Scientist: The target is a deazaflavin-dependent oxidoreductase of the nitroreductase family, from Actinomycetes. Its site combines helices, loops and strands, and the binder is a nanobody, numbered sequentially rather than by an antibody scheme.

Target: MAIAEDLDRATDSQWDWVAEHTRTYLGSGGTEGHENNGVRTLVLATTGRRTGTPRRTCLIYGTSGDEYVVVASKGGSEQDPAWFMNLEADPGVGVQVGTRRFTARARVASSAERPALWAQMVDIFPLYDDYAQKTDREIPIVLLTPLGGPR

Starting nanobody: DVQLVESGGGLVQPGGSLRLSCAASGRGVYNLPMGWFRQAPGKEREFIGAIVSIFNKAYYAVSEKGRFTISRDNSKNTLYLQMNSLRPEDTAVYYCAATKYPGSPSDPGSYDYWGQGTLVTVSS

Predicted structure:
């Protein structure tokens, strides 16, 4: 199944502003929403672990080589976000970065690579450090590896 | 560690306009969720609108009818409230609020930092 083809019909985030931003992003074909004030975002589709239906959200991202880096912060909540738990159950995800849409495989950053990736993401969005201070859980970092080459 | 200072309030005639400013200073103020509230005498604090997205998209109270516009200048860490077609019922102390943590934008309890307020009086 090509989860990336489900992006337009996936269920939106319960956060109204995330849902509205995602609709603008996808409704413009990715010409709007990708970058603003030096911060770039992607749309992520995961398979709901309970429902089996596609779910979508919009996330700040960084890059590491050919991979995209996202942070499962949920604003410093004690719980992991649903999209993170979904991709742990099924790591095949759909991604749109700007106008490009593709399938990717998700993986959680190893303990060895996490410190450098965390520092990179804090440089992009400094509030991640404040979110980490709010919670005792170690906020996961996820790498998204495009399948079939994003070029 | 975040400090908010409102300015731009004053006396204005019905039908007039005012632009309020809220300057944010301190540690970690870049791209903070920020909002505007007001409190008329004897009434509860009322939500006007907020910018909670890193893309500066404003979210307004359901009751807002398009007379007010919220914007933010990230280079100055300043939130603005442009108020047009002012009416006597808009007379209130206007407050800027901010938080480092996501929550409901319309809930005053979601905000950790508050300005001192600026008085707007609309009177003929």
């Amino acid at each position: 199944m090509a989860i990336a083809e489900d992006l337009d019909r996936a269920t939106d985030s319960q956060w109204d502003w995330v849902a509205e931003h995602t609709r603008t992003y996808l409704g413009s074909g990715g010409t709007e929403g990708h970058e603003n004030n030096g911060v770039r975002t992607l749309v992520l589709a995961t398979t709901g672990r309970r429902t089996g239906t596609p779910r979508r959200t919009c996330l700040i991202y960084g890059t590491s080589g050919d991979e995209y880096v996202v942070v499962a912060s949920k604003g410093g909540s004690e719980q992991d976000p649903a999209w993170f738990m979904n991709l742990e159950a099924d790591p095949g995800v759909g991604v749109q970065v700007g106008t490009r849409r593709f399938t990717a495989r998700a993986r959680v950053a190893s303990s060895a690579e996490r410190p450098a990736l965390w520092a990179q993401m804090v440089d992009i969005f400094p509030l991640y450090d404040d979110y980490a201070q709010k919670t005792d859980r170690e906020i996961p970092i996820v790498l998204l590896t495009p399948l079939g080459g994003p070029r | 560690d975040v400090q908010l200072v409102e300015s731009g309030g004053g006396l204005v005639q019905p039908g007039g306009s005012l632009r309020l400013s809220c300057a944010a200073s301190g540690r970690g103020v870049y791209n903070l969720p920020m909002g505007w509230f007001r409190q008329a005498p004897g009434k509860e604090r009322e939500f006007i609108g907020a910018i909670v997205s890193i893309f500066n998209k404003a979210y307004y109270a359901v009751s807002e009818k398009g007379r007010f516009t919220i914007s933010r200048d990230n280079s100055k860490n300043t939130l603005y409230l442009q108020m047009n077609s002012l009416r006597p019922e808009d007379t209130a102390v206007y407050y800027c609020a901010a938080t480092k943590y996501p929550g409901s934008p319309s809930d005053p309890g979601s905000y950790d930092y508050w300005g001192q307020g600026t008085l707007v009086t609309v009177s003929s």

Colleague: Every structure and outcome we discuss is computed, not measured. Each mutant is compared with the working design, the best one so far.

Scientist: Which way does I54T move binding?

Colleague: Predicted binding deteriorates. The binder's Ile54, in CDR2, rests against the target's Val39, Ile60 and Phe125, while the mutant has no reliable placement. Smaller, more polar threonine probably suits that greasy patch less well.

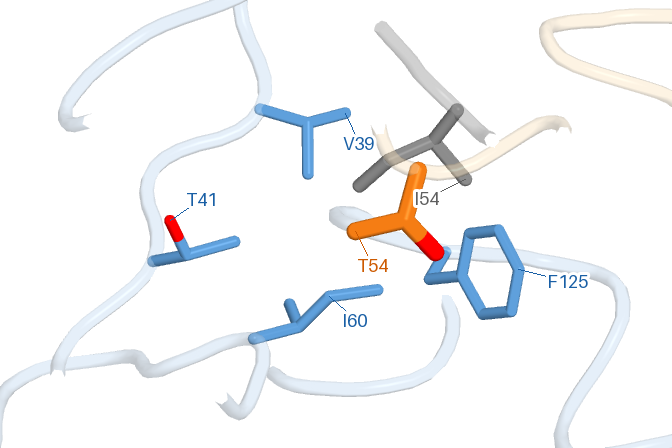
I54T is shown with the old side chain gray, the new one orange, and target residues Val39, Thr41, Ile60 and Phe125 blue. Only one of the repeated predictions is pictured each time, with dashes for its possible hydrogen bonds; the text follows the consensus of the predictions, so the two can differ.

Scientist: I54L: keep or toss?

Colleague: Toss; modelled binding worsens. Leucine matches isoleucine in size and greasiness, yet gives no dependable pose. That suggests the patch is also sensitive to where the side chain branches.

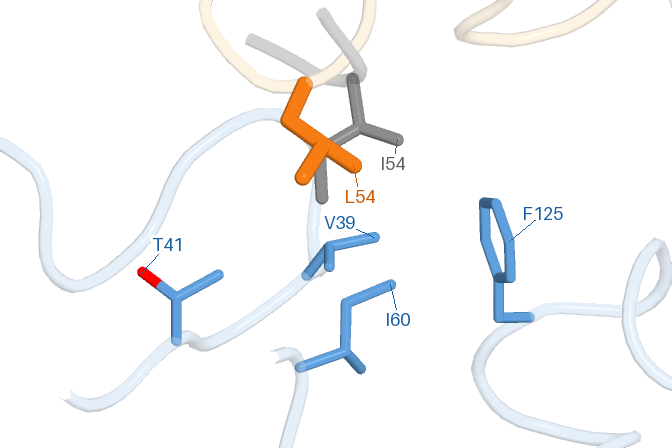
I54L is shown beside target residues Val39, Thr41, Ile60 and Phe125.

Scientist: Is F55G a stronger or weaker binder?

Colleague: Weaker, by prediction. Phe55 in CDR2 touches the target's His21, Asn36 and Thr41, and its backbone hydrogen-bonds to Asn36. The mutant's position is uncertain, but glycine removes the ring and probably loosens the loop.

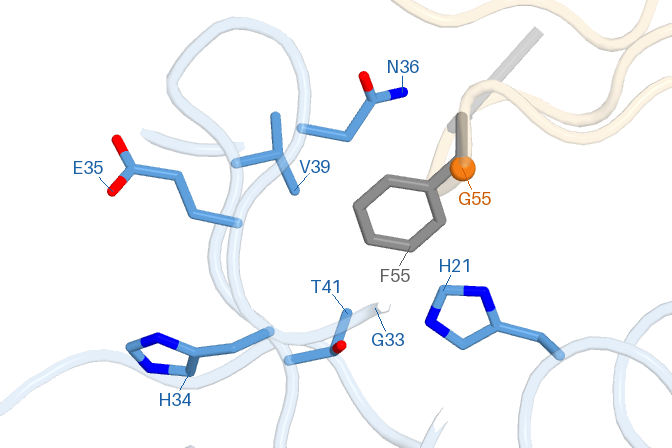
F55G is shown near target residues including His21, Asn36 and Thr41.

Scientist: Would V52E hurt the binder's grip?

Colleague: No, binding is expected to hold about steady. Glutamate at this CDR2 position meets the target's Trp17 as valine does, perhaps through its hydrocarbon stem. The binder's Tyr30 gains a backbone hydrogen bond to target Asn37, and its Asn31 reaches target Phe125, while its Pro102 leaves target Tyr131. Valine stays.

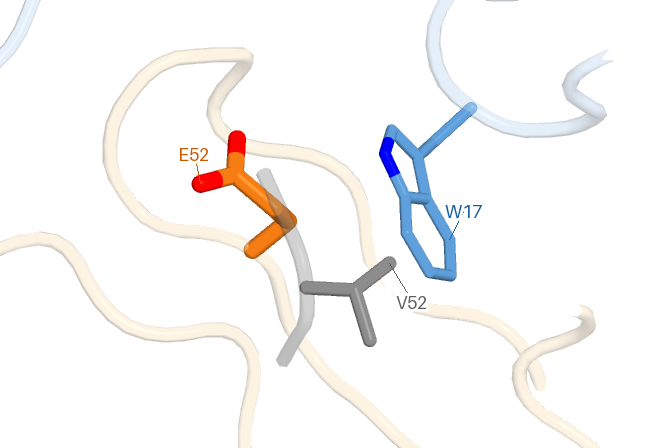
V52E is shown beside target Trp17.

Scientist: Is K100R affinity-enhancing, affinity-reducing or neutral?

Colleague: Neutral, as computed. In CDR3, either side chain lies against the target's Leu127 and forms a salt bridge with Asp130, so both long, positive residues seem to serve. An added contact between binder Asn56 and target Asn37 brings no clear benefit, and lysine stays.

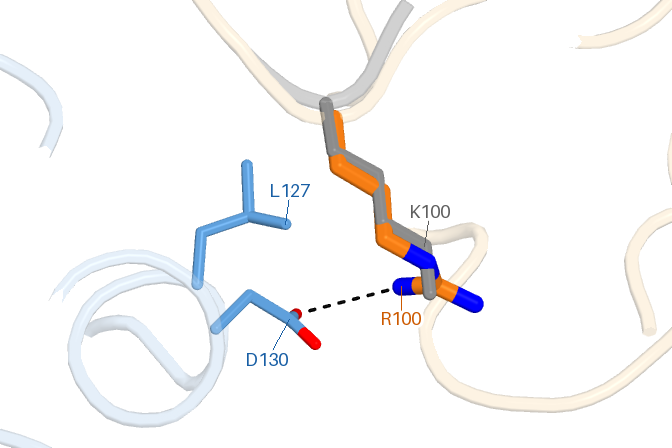
K100R is shown with target Leu127 and Asp130.

Scientist: How does F55H affect the thermodynamic favourability of binding?

Colleague: It drops sharply in the prediction. No trustworthy pose emerges to compare with phenylalanine's. Histidine is aromatic, but its smaller, more polar ring may be a poor substitute against the target's His21 and Thr41.

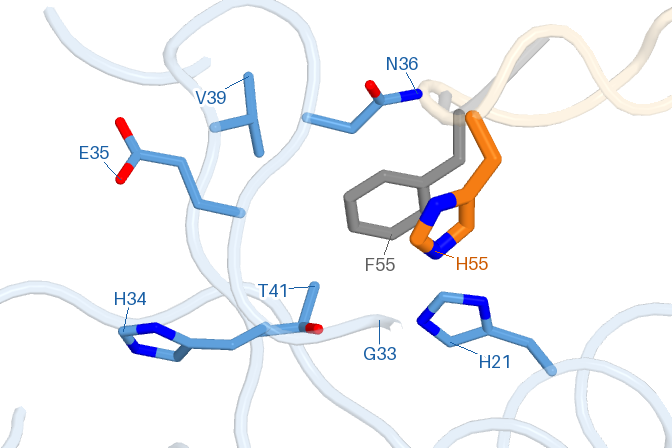
F55H is overlaid on the earlier design's pose, near target His21, Asn36 and Thr41.

Scientist: In which direction does F55S take binding?

Colleague: Steeply downward, according to the modelling, again without a settled pose. Serine's small polar side chain presumably cannot cover the surface that phenylalanine does. The contacts don't explain why it fares worse than glycine.

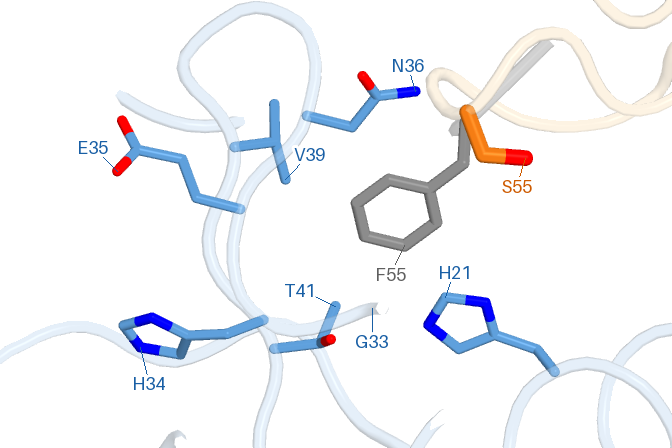
F55S is overlaid on the earlier design's pose, near target His21, Asn36 and Thr41.

Scientist: Do we keep or toss V52I/K100I?

Colleague: Toss; binding is predicted to worsen. The mutant cannot be placed with confidence. Isoleucine at 100 cannot form lysine's salt bridge to target Asp130, and at 52 it adds bulk where valine meets target Trp17. Either mutation, or both, could be responsible.

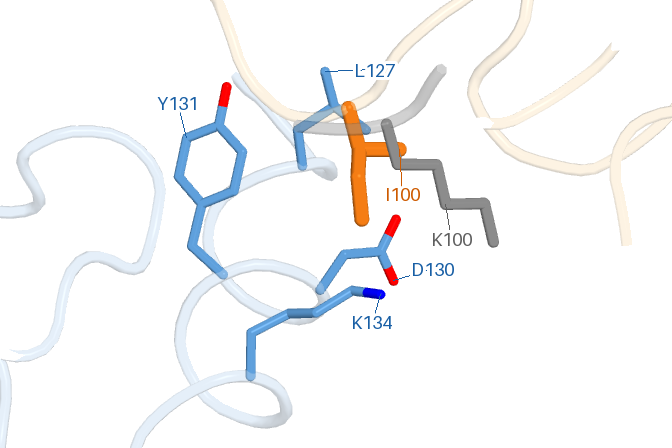
K100I is shown with target Leu127, Asp130, Tyr131 and Lys134.

Scientist: Does F55Y bind more strongly or more weakly than the working design?

Colleague: More strongly, in the model. Tyrosine keeps the contact with the target's His21 and adds Trp17, giving up Asn36, Thr41 and the backbone hydrogen bond. Given glycine, histidine and serine, I infer that a large six-membered ring matters here, with room for a hydroxyl. F55Y joins the working design.

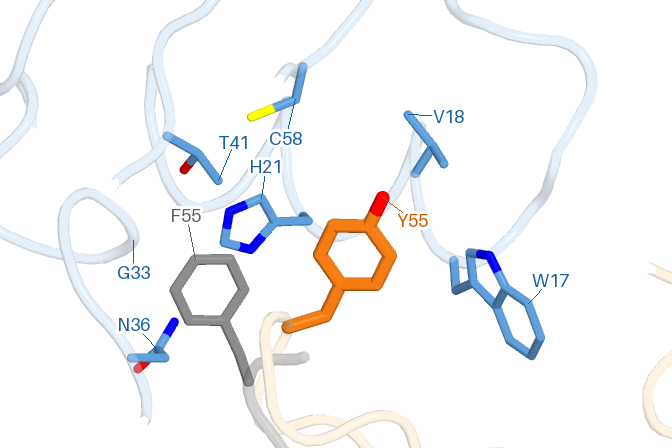
F55Y is shown among target residues including Trp17, Val18, His21 and Asn36.

Scientist: Would P33I weaken the grip?

Colleague: No, it is expected to improve it. Neither residue at this CDR1 position touches the target consistently, so replacing proline may act by reshaping the loop. The binder's Leu32 moves from target Leu127 to Trp17, and its Tyr30 trades a hydrogen bond with target Asn37 for contact with Leu127. Binder Gly103 gains a backbone hydrogen bond to Trp17, while binder Lys57 loses its packing against target Glu20. P33I is carried forward.

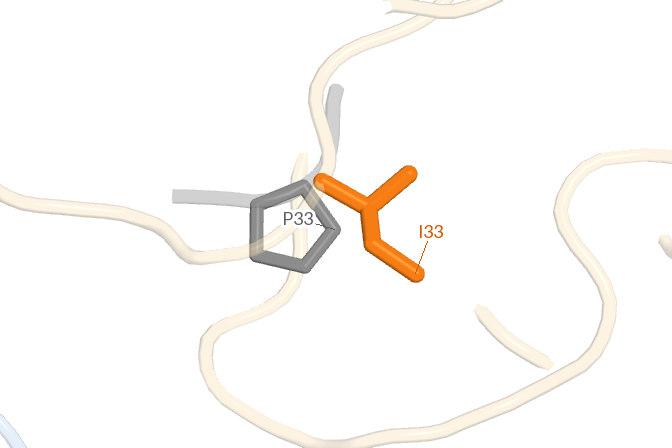
P33I is shown with no target residue close enough to draw.

Scientist: How would you classify L32F/P105Y for affinity?

Colleague: As affinity-reducing, by prediction. In CDR1, Phe32 meets target Leu127 where leucine meets Trp17, and the binder's Tyr30 loses Leu127. In CDR3, Tyr105 keeps proline's contact with target Trp17 and adds Asp16. The larger rings may disturb their neighbours, but their effects can't be separated. Neither is kept.

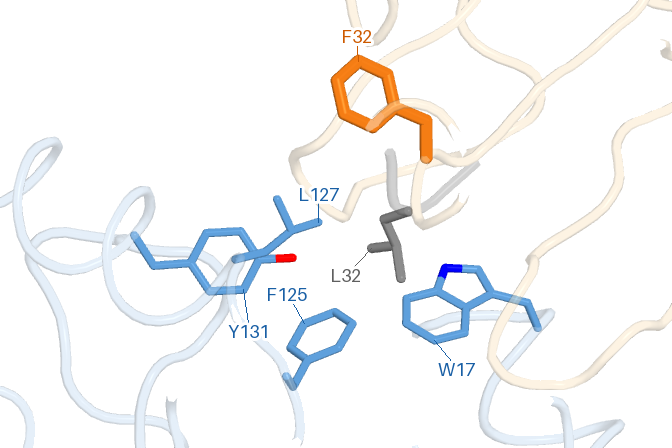
L32F is shown with target Trp17, Phe125, Leu127 and Tyr131.

Scientist: What does N31L/P102Y do to the favourability of binding?

Colleague: Computed favourability goes up. Position 31 in CDR1 only grazes target Leu127, before and after. In CDR3, Tyr102 retains proline's contacts with the target's Trp15 and Gly75 and adds Trp17, while binder Lys100 gains packing against target Asp130. A ring beside the tryptophans is a plausible benefit, though neither mutation is tested alone. Both enter the working design.

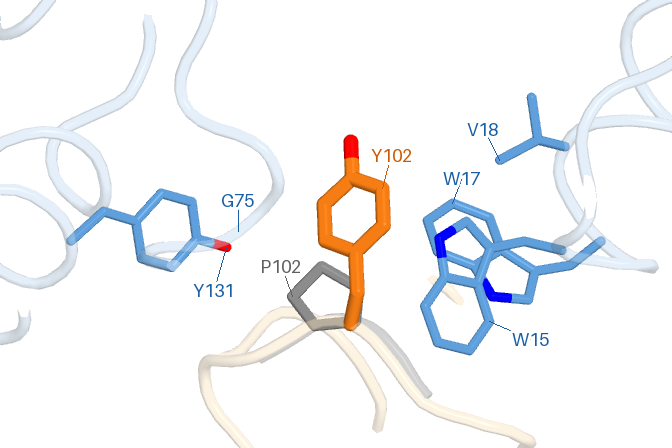
P102Y is shown with target Trp15, Trp17, Val18, Gly75 and Tyr131.

Scientist: Which way does binding go with N56R?

Colleague: It deteriorates in the prediction. Asn56 in CDR2 sits against target Asn37, whereas arginine merely brushes Asn36. Binder Tyr55 gains a backbone hydrogen bond to Asn36, but the binder's Lys57 loses its salt bridge to target Glu20, and its Tyr59 leaves target Trp17. The long, charged side chain may shift the loop, and asparagine stays.

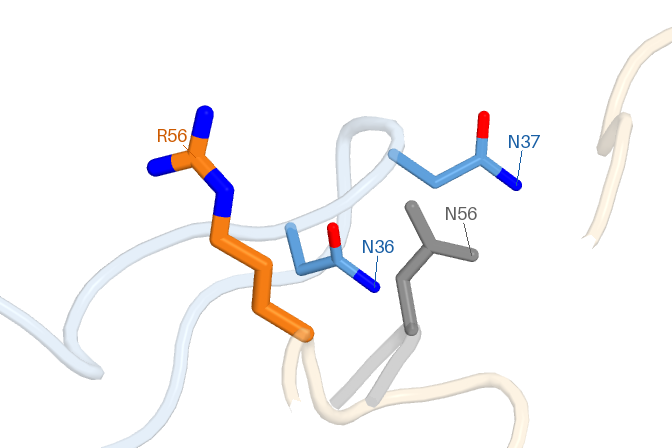
N56R is shown beside target Asn36 and Asn37.

Scientist: And Y102I, keep or toss?

Colleague: Toss; modelled binding worsens. Isoleucine touches the same target residues as tyrosine, Trp15, Trp17 and Gly75, so the contacts alone don't explain it. A flat aromatic ring may fit against tryptophans better than a branched chain.

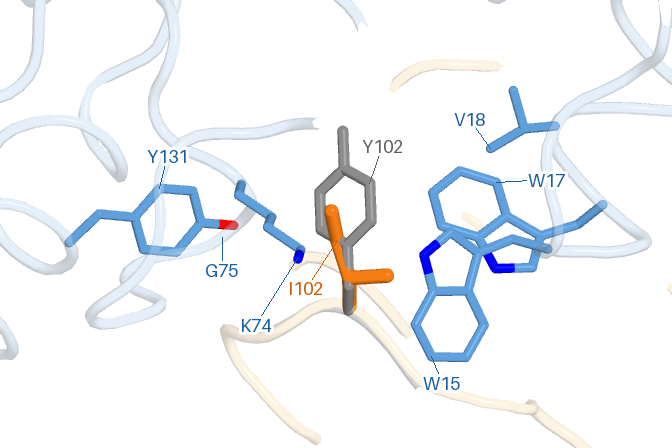
Y102I is shown among target residues including Trp15, Trp17 and Gly75.

Scientist: Is V52F stronger or weaker than the working design?

Colleague: Weaker, as predicted. Phenylalanine still meets target Trp17, but the binder's Tyr59 loses Trp17 and Glu20, and its Lys57 loses the Glu20 salt bridge. New contacts, including binder Tyr102 with target Tyr131, apparently don't compensate. Since glutamate is tolerated in the starting design, the ring's bulk may be the trouble. Valine stays.

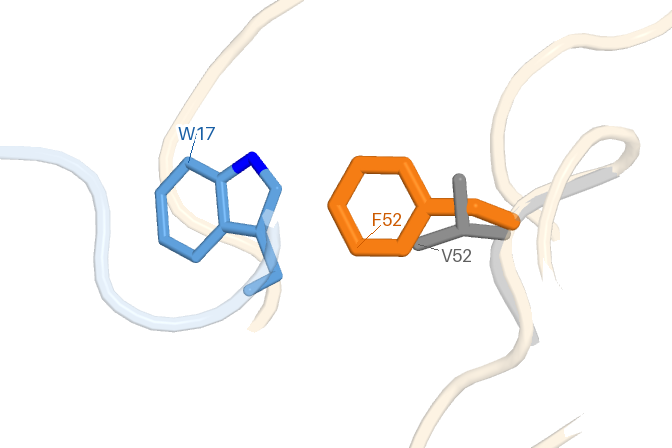
V52F is shown beside target Trp17.

Scientist: Which design comes out best overall?

Colleague: The one carrying N31L/P33I/F55Y/P102Y. Its predicted binding is far better than the starting design's, and its interface is modelled with confidence.

Final nanobody: DVQLVESGGGLVQPGGSLRLSCAASGRGVYLLIMGWFRQAPGKEREFIGAIVSIYNKAYYAVSEKGRFTISRDNSKNTLYLQMNSLRPEDTAVYYCAATKYYGSPSDPGSYDYWGQGTLVTVSS

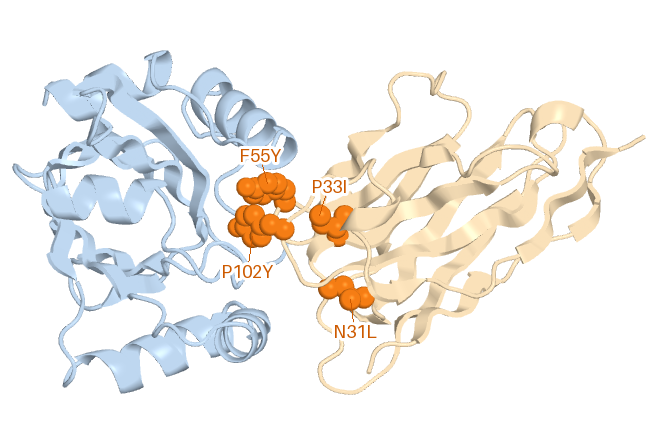
The whole final complex shows the target in pale blue and the binder in pale orange, with side chains that differ from the start as orange spheres.

Scientist: So what does this target want from a binder?

Colleague: The predictions favor surrounding the target's Trp17, here with the binder's Leu32, Val52, Tyr55, Tyr59, Tyr102 and Pro105, plus a backbone hydrogen bond from Gly103. They prefer tyrosine at binder positions 55 and 102, isoleucine at 54 against target Ile60 and Phe125, and isoleucine over proline at 33, just off the interface. Positive side chains pair with the target's acids: Lys57 with Glu20, and lysine or arginine at 100 with Asp130.

On the binder, they disfavor small residues or histidine at 55, threonine or leucine at 54, phenylalanine at 52 and arginine at 56. V52I/K100I and L32F/P105Y are disfavored as pairs. Added bulk looks least promising where it costs neighbouring residues their hold on the target's Trp17 and Glu20.